The target was a glutaredoxin domain-containing protein from Rhabditidae.

Target sequence: MGGSASTPPKPALSEHSKQIVEEVKQHAVVIYTKDGCGYCVKAKNELYEDGITYTEKNLNTVAKVIPNPQEYINGLMDLTRQRTVPQIFICGKFVGGYTELNALRPNLAKILETCSLDKGETLRREFASKI

Starting minibinder sequence: SRAERAERIVERRFPRLPRRQRDFFRDFFRRYKEQRGGSVSDEEAIAAALKIALLFFEDEIERLQ

Predicted starting complex, target first:
Amino acid sequence: MGGSASTPPKPALSEHSKQIVEEVKQHAVVIYTKDGCGYCVKAKNELYEDGITYTEKNLNTVAKVIPNPQEYINGLMDLTRQRTVPQIFICGKFVGGYTELNALRPNLAKILETCSLDKGETLRREFASKI
Amino acid sequence: SRAERAERIVERRFPRLPRRQRDFFRDFFRRYKEQRGGSVSDEEAIAAALKIALLFFEDEIERLQ
């Protein structure tokens, strides 16, 4: 029988984790939230006060529109290794929750200037590298 | 001050970091400690700052190694 006796494969990201990786790359700042989350409110207020555009993904709302909400949430938590909200991605990279966002605050705008967004930032990066 | 202490710790650990990255570590460390208070050590706060710095400044840090 062809090829059945193989070593176990290495763990791989779930389909939901892979989807989340691609989704967070589409936006400069993505914040995952839940209803009733005080630190989520603090994080959003900070971003608003600093004029930073963010994309909110409320897990209670997501749970109403997808067929396996717990698997989606598990995919996020497996990807980030954090079980609490907010979960904050900057330039497609997981930075943590409110504590980390607040610690980043003085430098976040500068970090965002240098980020490449998928598709839309490739050309800008080429020009920046020539300067 | 906490900012000065953070800067000295970073300079000892990474003596050739450019000023931009040193300013990041100083700012992050100070604010992280302010929020966490006594629940985190200086070493833990620097480790948190390093984790974030490696996400965004990895090439610059590796060139200095």

All structures and outcomes described here were predicted by computation, and none was measured experimentally.

## Design 1: R31P and K33F

Both substitutions lay in helix 2 of the starting binder, the first reference. Arg31 hydrogen-bonded to target Asn102 and lay against Ala103 and Pro106, while binder Lys33 had no lasting contact. Computed against the reference, the pair was strongly negative for binding. No reliable bound arrangement emerged. Proline may have disrupted the helix, though its effect was not isolated.

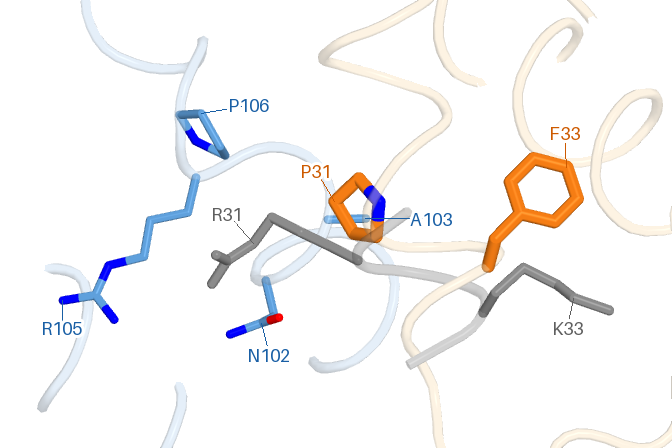
R31P and K33F overlaid on the earlier pose near target Asn102, Ala103, Arg105 and Pro106, with old side chains gray, new ones orange and target residues blue. Throughout, dashed lines are the polar contacts of just the one model drawn; the text goes by what most predictions agree on, which may be fewer bonds.

## Design 2: D27Y

Binder Asp27, in helix 2, touched target Pro106 and hydrogen-bonded to Asn107. Following D27Y, the target was predicted to be bound far worse than by the reference. The binder could not be placed with confidence. A bulky ring probably suited this target loop less than a short hydrogen-bond acceptor.

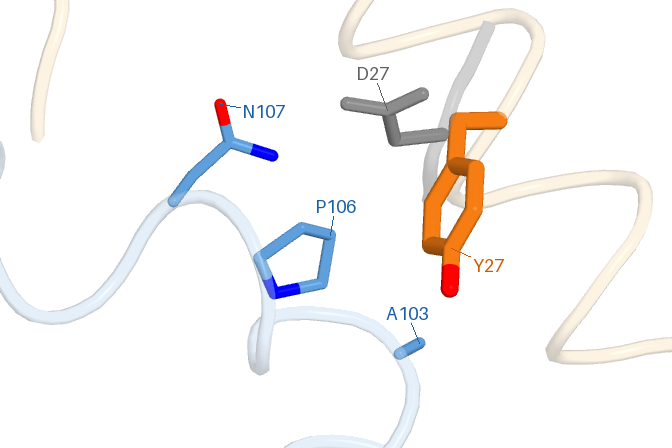
D27Y beside target Ala103, Pro106 and Asn107.

## Design 3: F28V

Binder Phe28, in helix 2, rested on target Ala103 and Leu104. With F28V, binding was expected to fall sharply relative to the reference. Valine only grazed those residues, and binder Asp27 lost its hold on target Pro106 and Asn107. Despite some new packing elsewhere, valine seemed too short to cover this nonpolar patch.

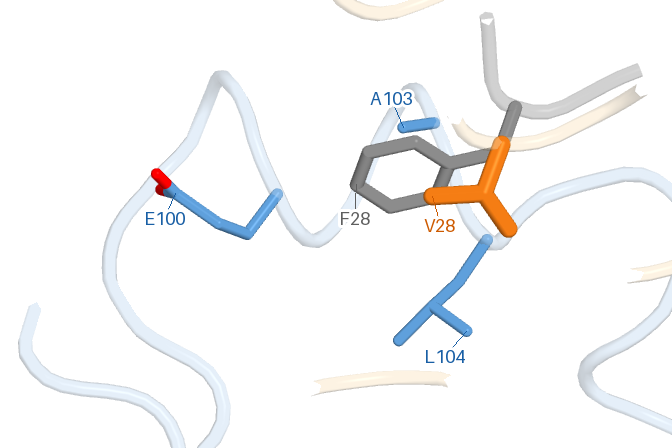
F28V beside target Glu100, Ala103 and Leu104.

## Design 4: R31M

Binder Arg31 hydrogen-bonded to target Asn102 but also sat near the like charge of target Arg105. Computed against the reference, R31M was about flat for binding. Methionine packed against target Asn102, Ala103 and Pro106 without hydrogen bonds. Packing may have been what mattered, or relief of repulsion may have offset the lost bonds.

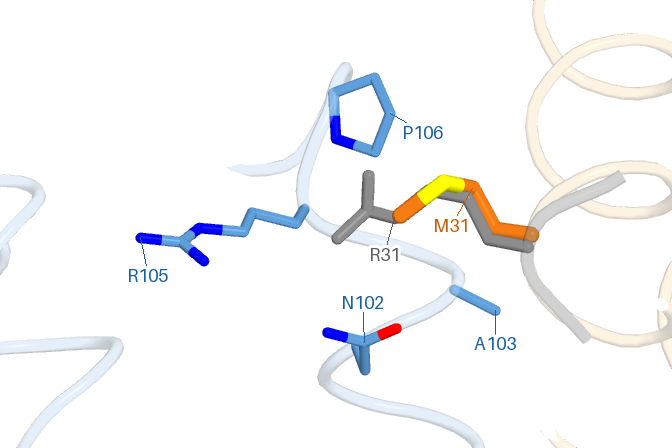
R31M beside target Asn102, Ala103, Arg105 and Pro106.

## Design 5: R31K

This substitution kept the charge of binder Arg31 but removed the guanidinium group suited to bonding with target Asn102. Following R31K, the target was predicted to be bound about as well as by the reference. Lysine touched the same residues as methionine, again suggesting that a long side chain could manage without those bonds. Neither substitution was kept.

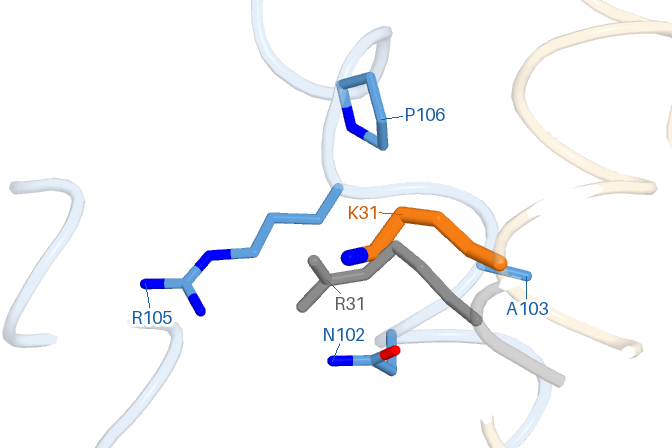
R31K beside target Asn102, Ala103, Arg105 and Pro106.

## Design 6: F57L

Binder Phe57 lay in the loop after helix 3, with no consistent target contact. With F57L, binding was expected to decrease relative to the reference. Leucine made no lasting contact either, but the binder shifted: its Asp27 left target Pro106, while its Phe24, Phe28 and Asp59 reached target Ile111, Glu100 and Lys93, respectively. The ring may have helped position the binder indirectly.

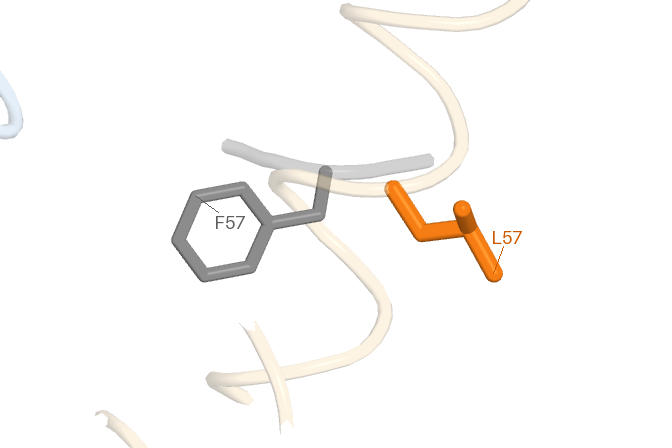
F57L with the old binder overlaid on the new pose and no target residue near enough to draw.

## Design 7: F28L and R31K

Binder Phe28 and Arg31 together covered target Asn102, Ala103, Leu104 and Pro106. Computed against the reference, the pair was strongly negative for binding. No dependable pose was found. Since R31K alone had been neutral, F28L was the likelier cause, suggesting that hydrophobicity without the ring's size and shape was insufficient.

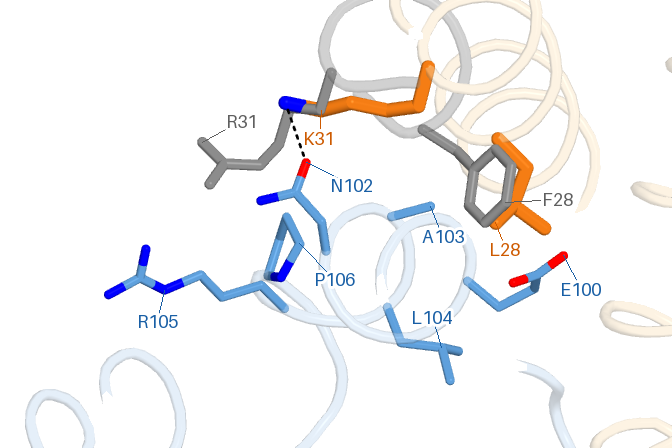
F28L and R31K beside target Glu100 and Asn102 through Pro106.

## Design 8: R19A

Binder Arg19, early in helix 2, had no lasting target contact. Following R19A, the target was predicted to be bound about as well as by the reference. Alanine also stayed clear of the target, and binder Gln35 lost its packing against target Thr99 at no evident cost. The starting design remained the reference.

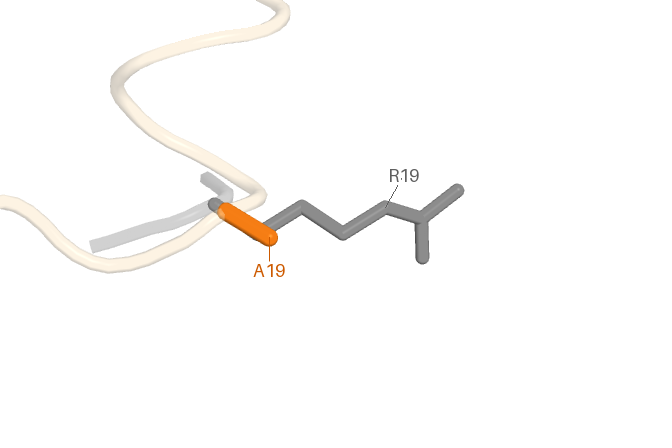
R19A, with no target residue near enough to draw.

## Design 9: K33F and E34R

Neither Lys33 nor Glu34, in binder helix 2, consistently touched the target. With both substitutions, binding was expected to increase, and this design became the reference. The new side chains also made no lasting contact. However, target Glu100 gained a hydrogen bond from binder Tyr32 and packing from binder Ile52. Binder Phe28 lost target Leu104, and binder Arg31 lost its bond to the target's Asn102 backbone. The benefit was probably indirect and could not be assigned to either substitution.

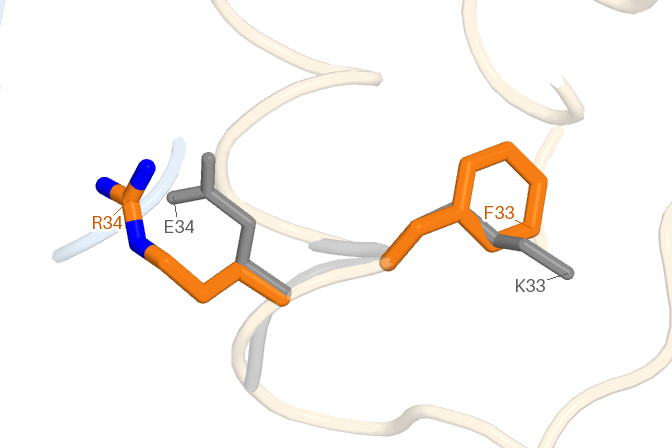
K33F and E34R, with no target residue near enough to draw.

## Design 10: Y32E and F57I

Binder Tyr32, in helix 2, lay against target Thr99, Glu100 and Ala103 and hydrogen-bonded to Glu100, while binder Phe57 just brushed target Ile111. Computed against the reference, the pair was strongly negative for binding. The binder's placement was uncertain. Glutamate plausibly gave up ring packing and repelled target Glu100, although F57I may also have contributed.

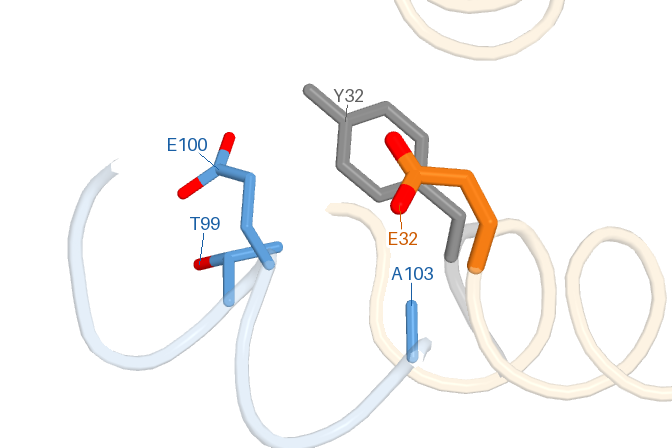
Y32E overlaid on the earlier pose beside target Thr99, Glu100 and Ala103.

## Design 11: P18Y and Q21E

Binder Pro18 and Gln21 sat early in helix 2 without lasting target contacts. Following both substitutions, the target was predicted to be bound better than by the reference, and both were carried forward. Glu21 formed a salt bridge with target Lys110, while Tyr18 stayed off the interface. The binder contacts lost in design 9 returned, and binder Lys51 bonded to the backbone of target Phe94, though binder Phe24 and Ile52 lost target Leu104 and Glu100, respectively. Charge pairing was a plausible cause, but replacing a helical proline could also have helped.

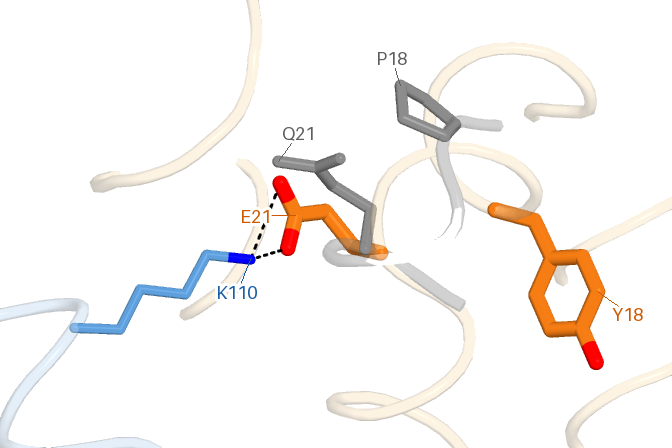
P18Y and Q21E, with target Lys110.

## Design 12: F28R and Q35V

Binder Phe28 covered target Ala103 and Leu104, while binder Gln35, late in helix 2, hydrogen-bonded to target Asn102 and the Thr99 backbone. With both substitutions, binding was expected to drop steeply relative to the reference. No trustworthy pose resulted. Arginine probably brought charge onto a nonpolar patch, and valine's side chain could not supply glutamine's hydrogen bonds.

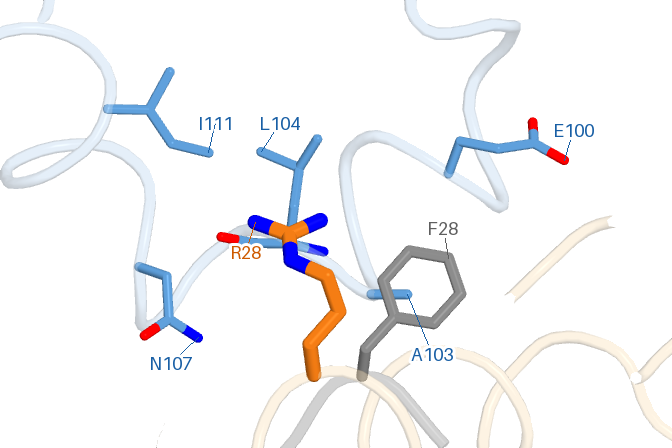
F28R overlaid on the earlier pose beside target Glu100, Ala103, Leu104, Asn107 and Ile111.

## Design 13: F56K and F57Y

In the reference's loop, Phe56 nestled against target Ile90, Cys91, Lys93, Val95 and Ile111, and Phe57 against target Lys110 and Ile111. Computed against the reference, the pair was negative for binding. Lys56 touched target Ile111 and Thr114 but approached the positive Lys110, which lost its salt bridge to binder Glu21. Tyr57 made no lasting contact. Lost hydrophobic burial and charge repulsion were both plausible causes.

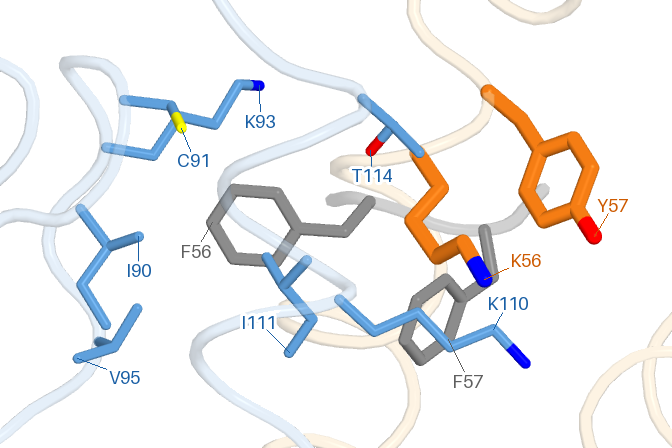
F56K and F57Y among target Ile90, Cys91, Lys93, Val95, Lys110, Ile111 and Thr114.

## Design 14: D27N and Q35H

Binder Asp27 hydrogen-bonded to target Asn107, and binder Gln35 to target Thr99 and Asn102. Following both substitutions, the target was predicted to be bound far worse than by the reference. Asn27 kept only target Pro106. His35 touched target Tyr39 and Tyr98 and bonded to Thr99, but left Asn102. The binder's Glu21 salt bridge was among several other losses. These polar contacts seemed to need precise geometry, though the two effects could not be separated.

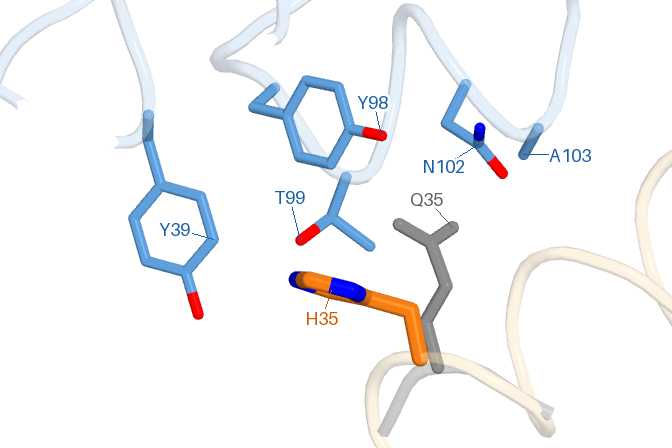
Q35H beside target Tyr39, Tyr98, Thr99, Asn102 and Ala103.

## Design 15: F28P and F57Y

Binder Phe28 lay on target Ala103 and Leu104, and binder Phe57 on target Lys110 and Ile111. With both substitutions, binding was expected to decrease greatly relative to the reference. The complex could not be modelled reliably. Proline removed the ring and probably distorted helix 2, while the share due to F57Y remained unknown.

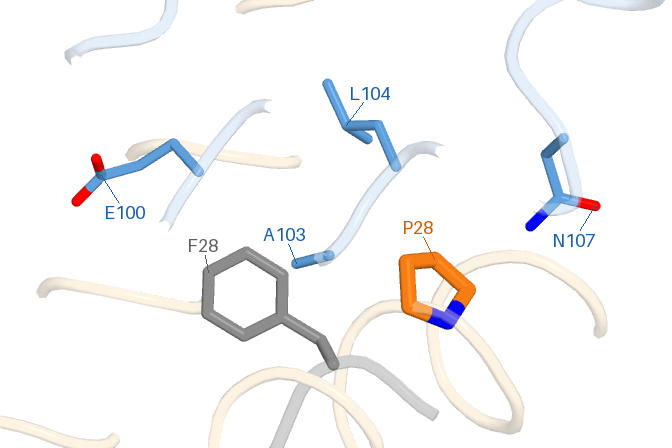
F28P beside target Glu100, Ala103, Leu104 and Asn107.

## Design 16: I52V

Binder Ile52, in helix 3, touched target Val95 and Leu104. Computed against the reference, I52V was positive for binding and was carried forward. Val52 met target Glu100 instead, while binder Phe24 and Phe56 reached target Leu104 and binder Leu55 reached target Val95. The smaller side chain may have let its neighbours settle closer, outweighing the loss of binder Tyr32's bond to target Glu100 and binder Arg36's contact with target Thr99. Binder Arg31 also no longer sat near target Arg105.

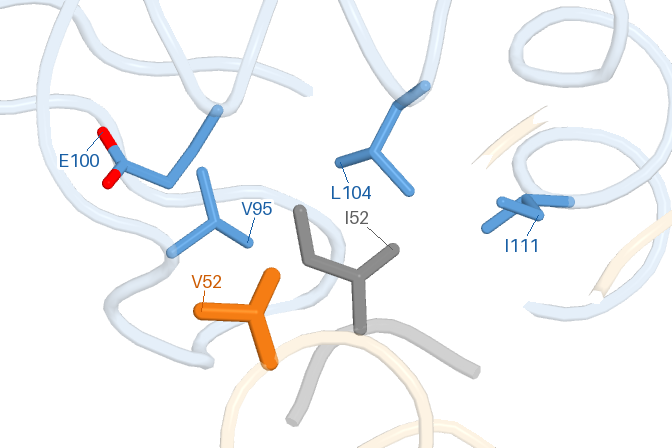
I52V beside target Val95, Glu100, Leu104 and Ile111.

## Design 17: F28Q and Y32Q

Binder Phe28 and Tyr32 together covered target Thr99, Glu100, Ala103 and Leu104. Following both substitutions, the target was predicted to be bound far worse than by the reference. No convincing bound arrangement appeared. Flexible, polar glutamines probably could not replace the rings' broad packing surfaces.

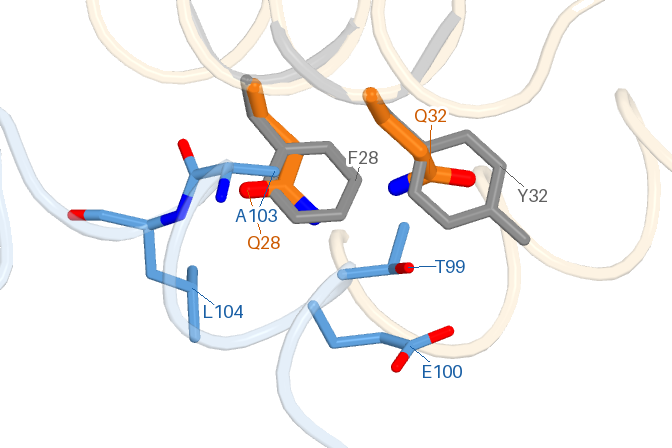
F28Q and Y32Q overlaid on the earlier pose beside target Thr99, Glu100, Ala103 and Leu104.

## Final design

Design 16 was the best overall, carrying P18Y, Q21E, K33F, E34R and I52V. Its interface was modelled with confidence, and its predicted binding was far better than the starting design's.

Final sequence: SRAERAERIVERRFPRLYRRERDFFRDFFRRYFRQRGGSVSDEEAIAAALKVALLFFEDEIERLQ

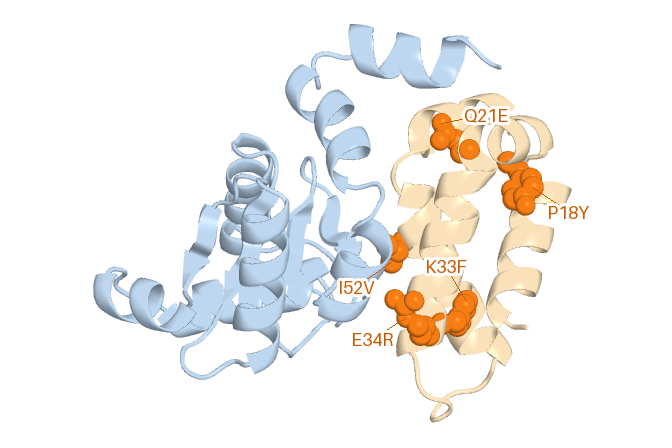
The final complex, with the target pale blue, the binder pale orange and the side chains that differ from the start as orange spheres.

## What the predictions favored

The predictions favored aromatic binder residues, Phe28 and Tyr32 alongside Phe24, over the target helix from Thr99 to Leu104. Binder Leu55 and Phe56 extended this nonpolar cover to target Ile90, Val95 and Ile111, and valine was preferred to isoleucine at binder position 52.

Around this core, they favored keeping binder Asp27 for target Asn107, and binder Gln35 for target Thr99 and Asn102. Binder position 31 accepted long side chains: arginine, lysine or methionine. Binder Tyr18 with Glu21, and Phe33 with Arg34, helped as pairs, although none was among the final interface contacts.

The predictions argued against replacing binder Phe28, even with another hydrophobic residue, and every design that changed Phe57 also fared worse. On the less direct evidence of paired substitutions, they disfavored proline in the contacting stretch of helix 2, charge on the nonpolar patches, and like charges beside target Glu100 or Lys110.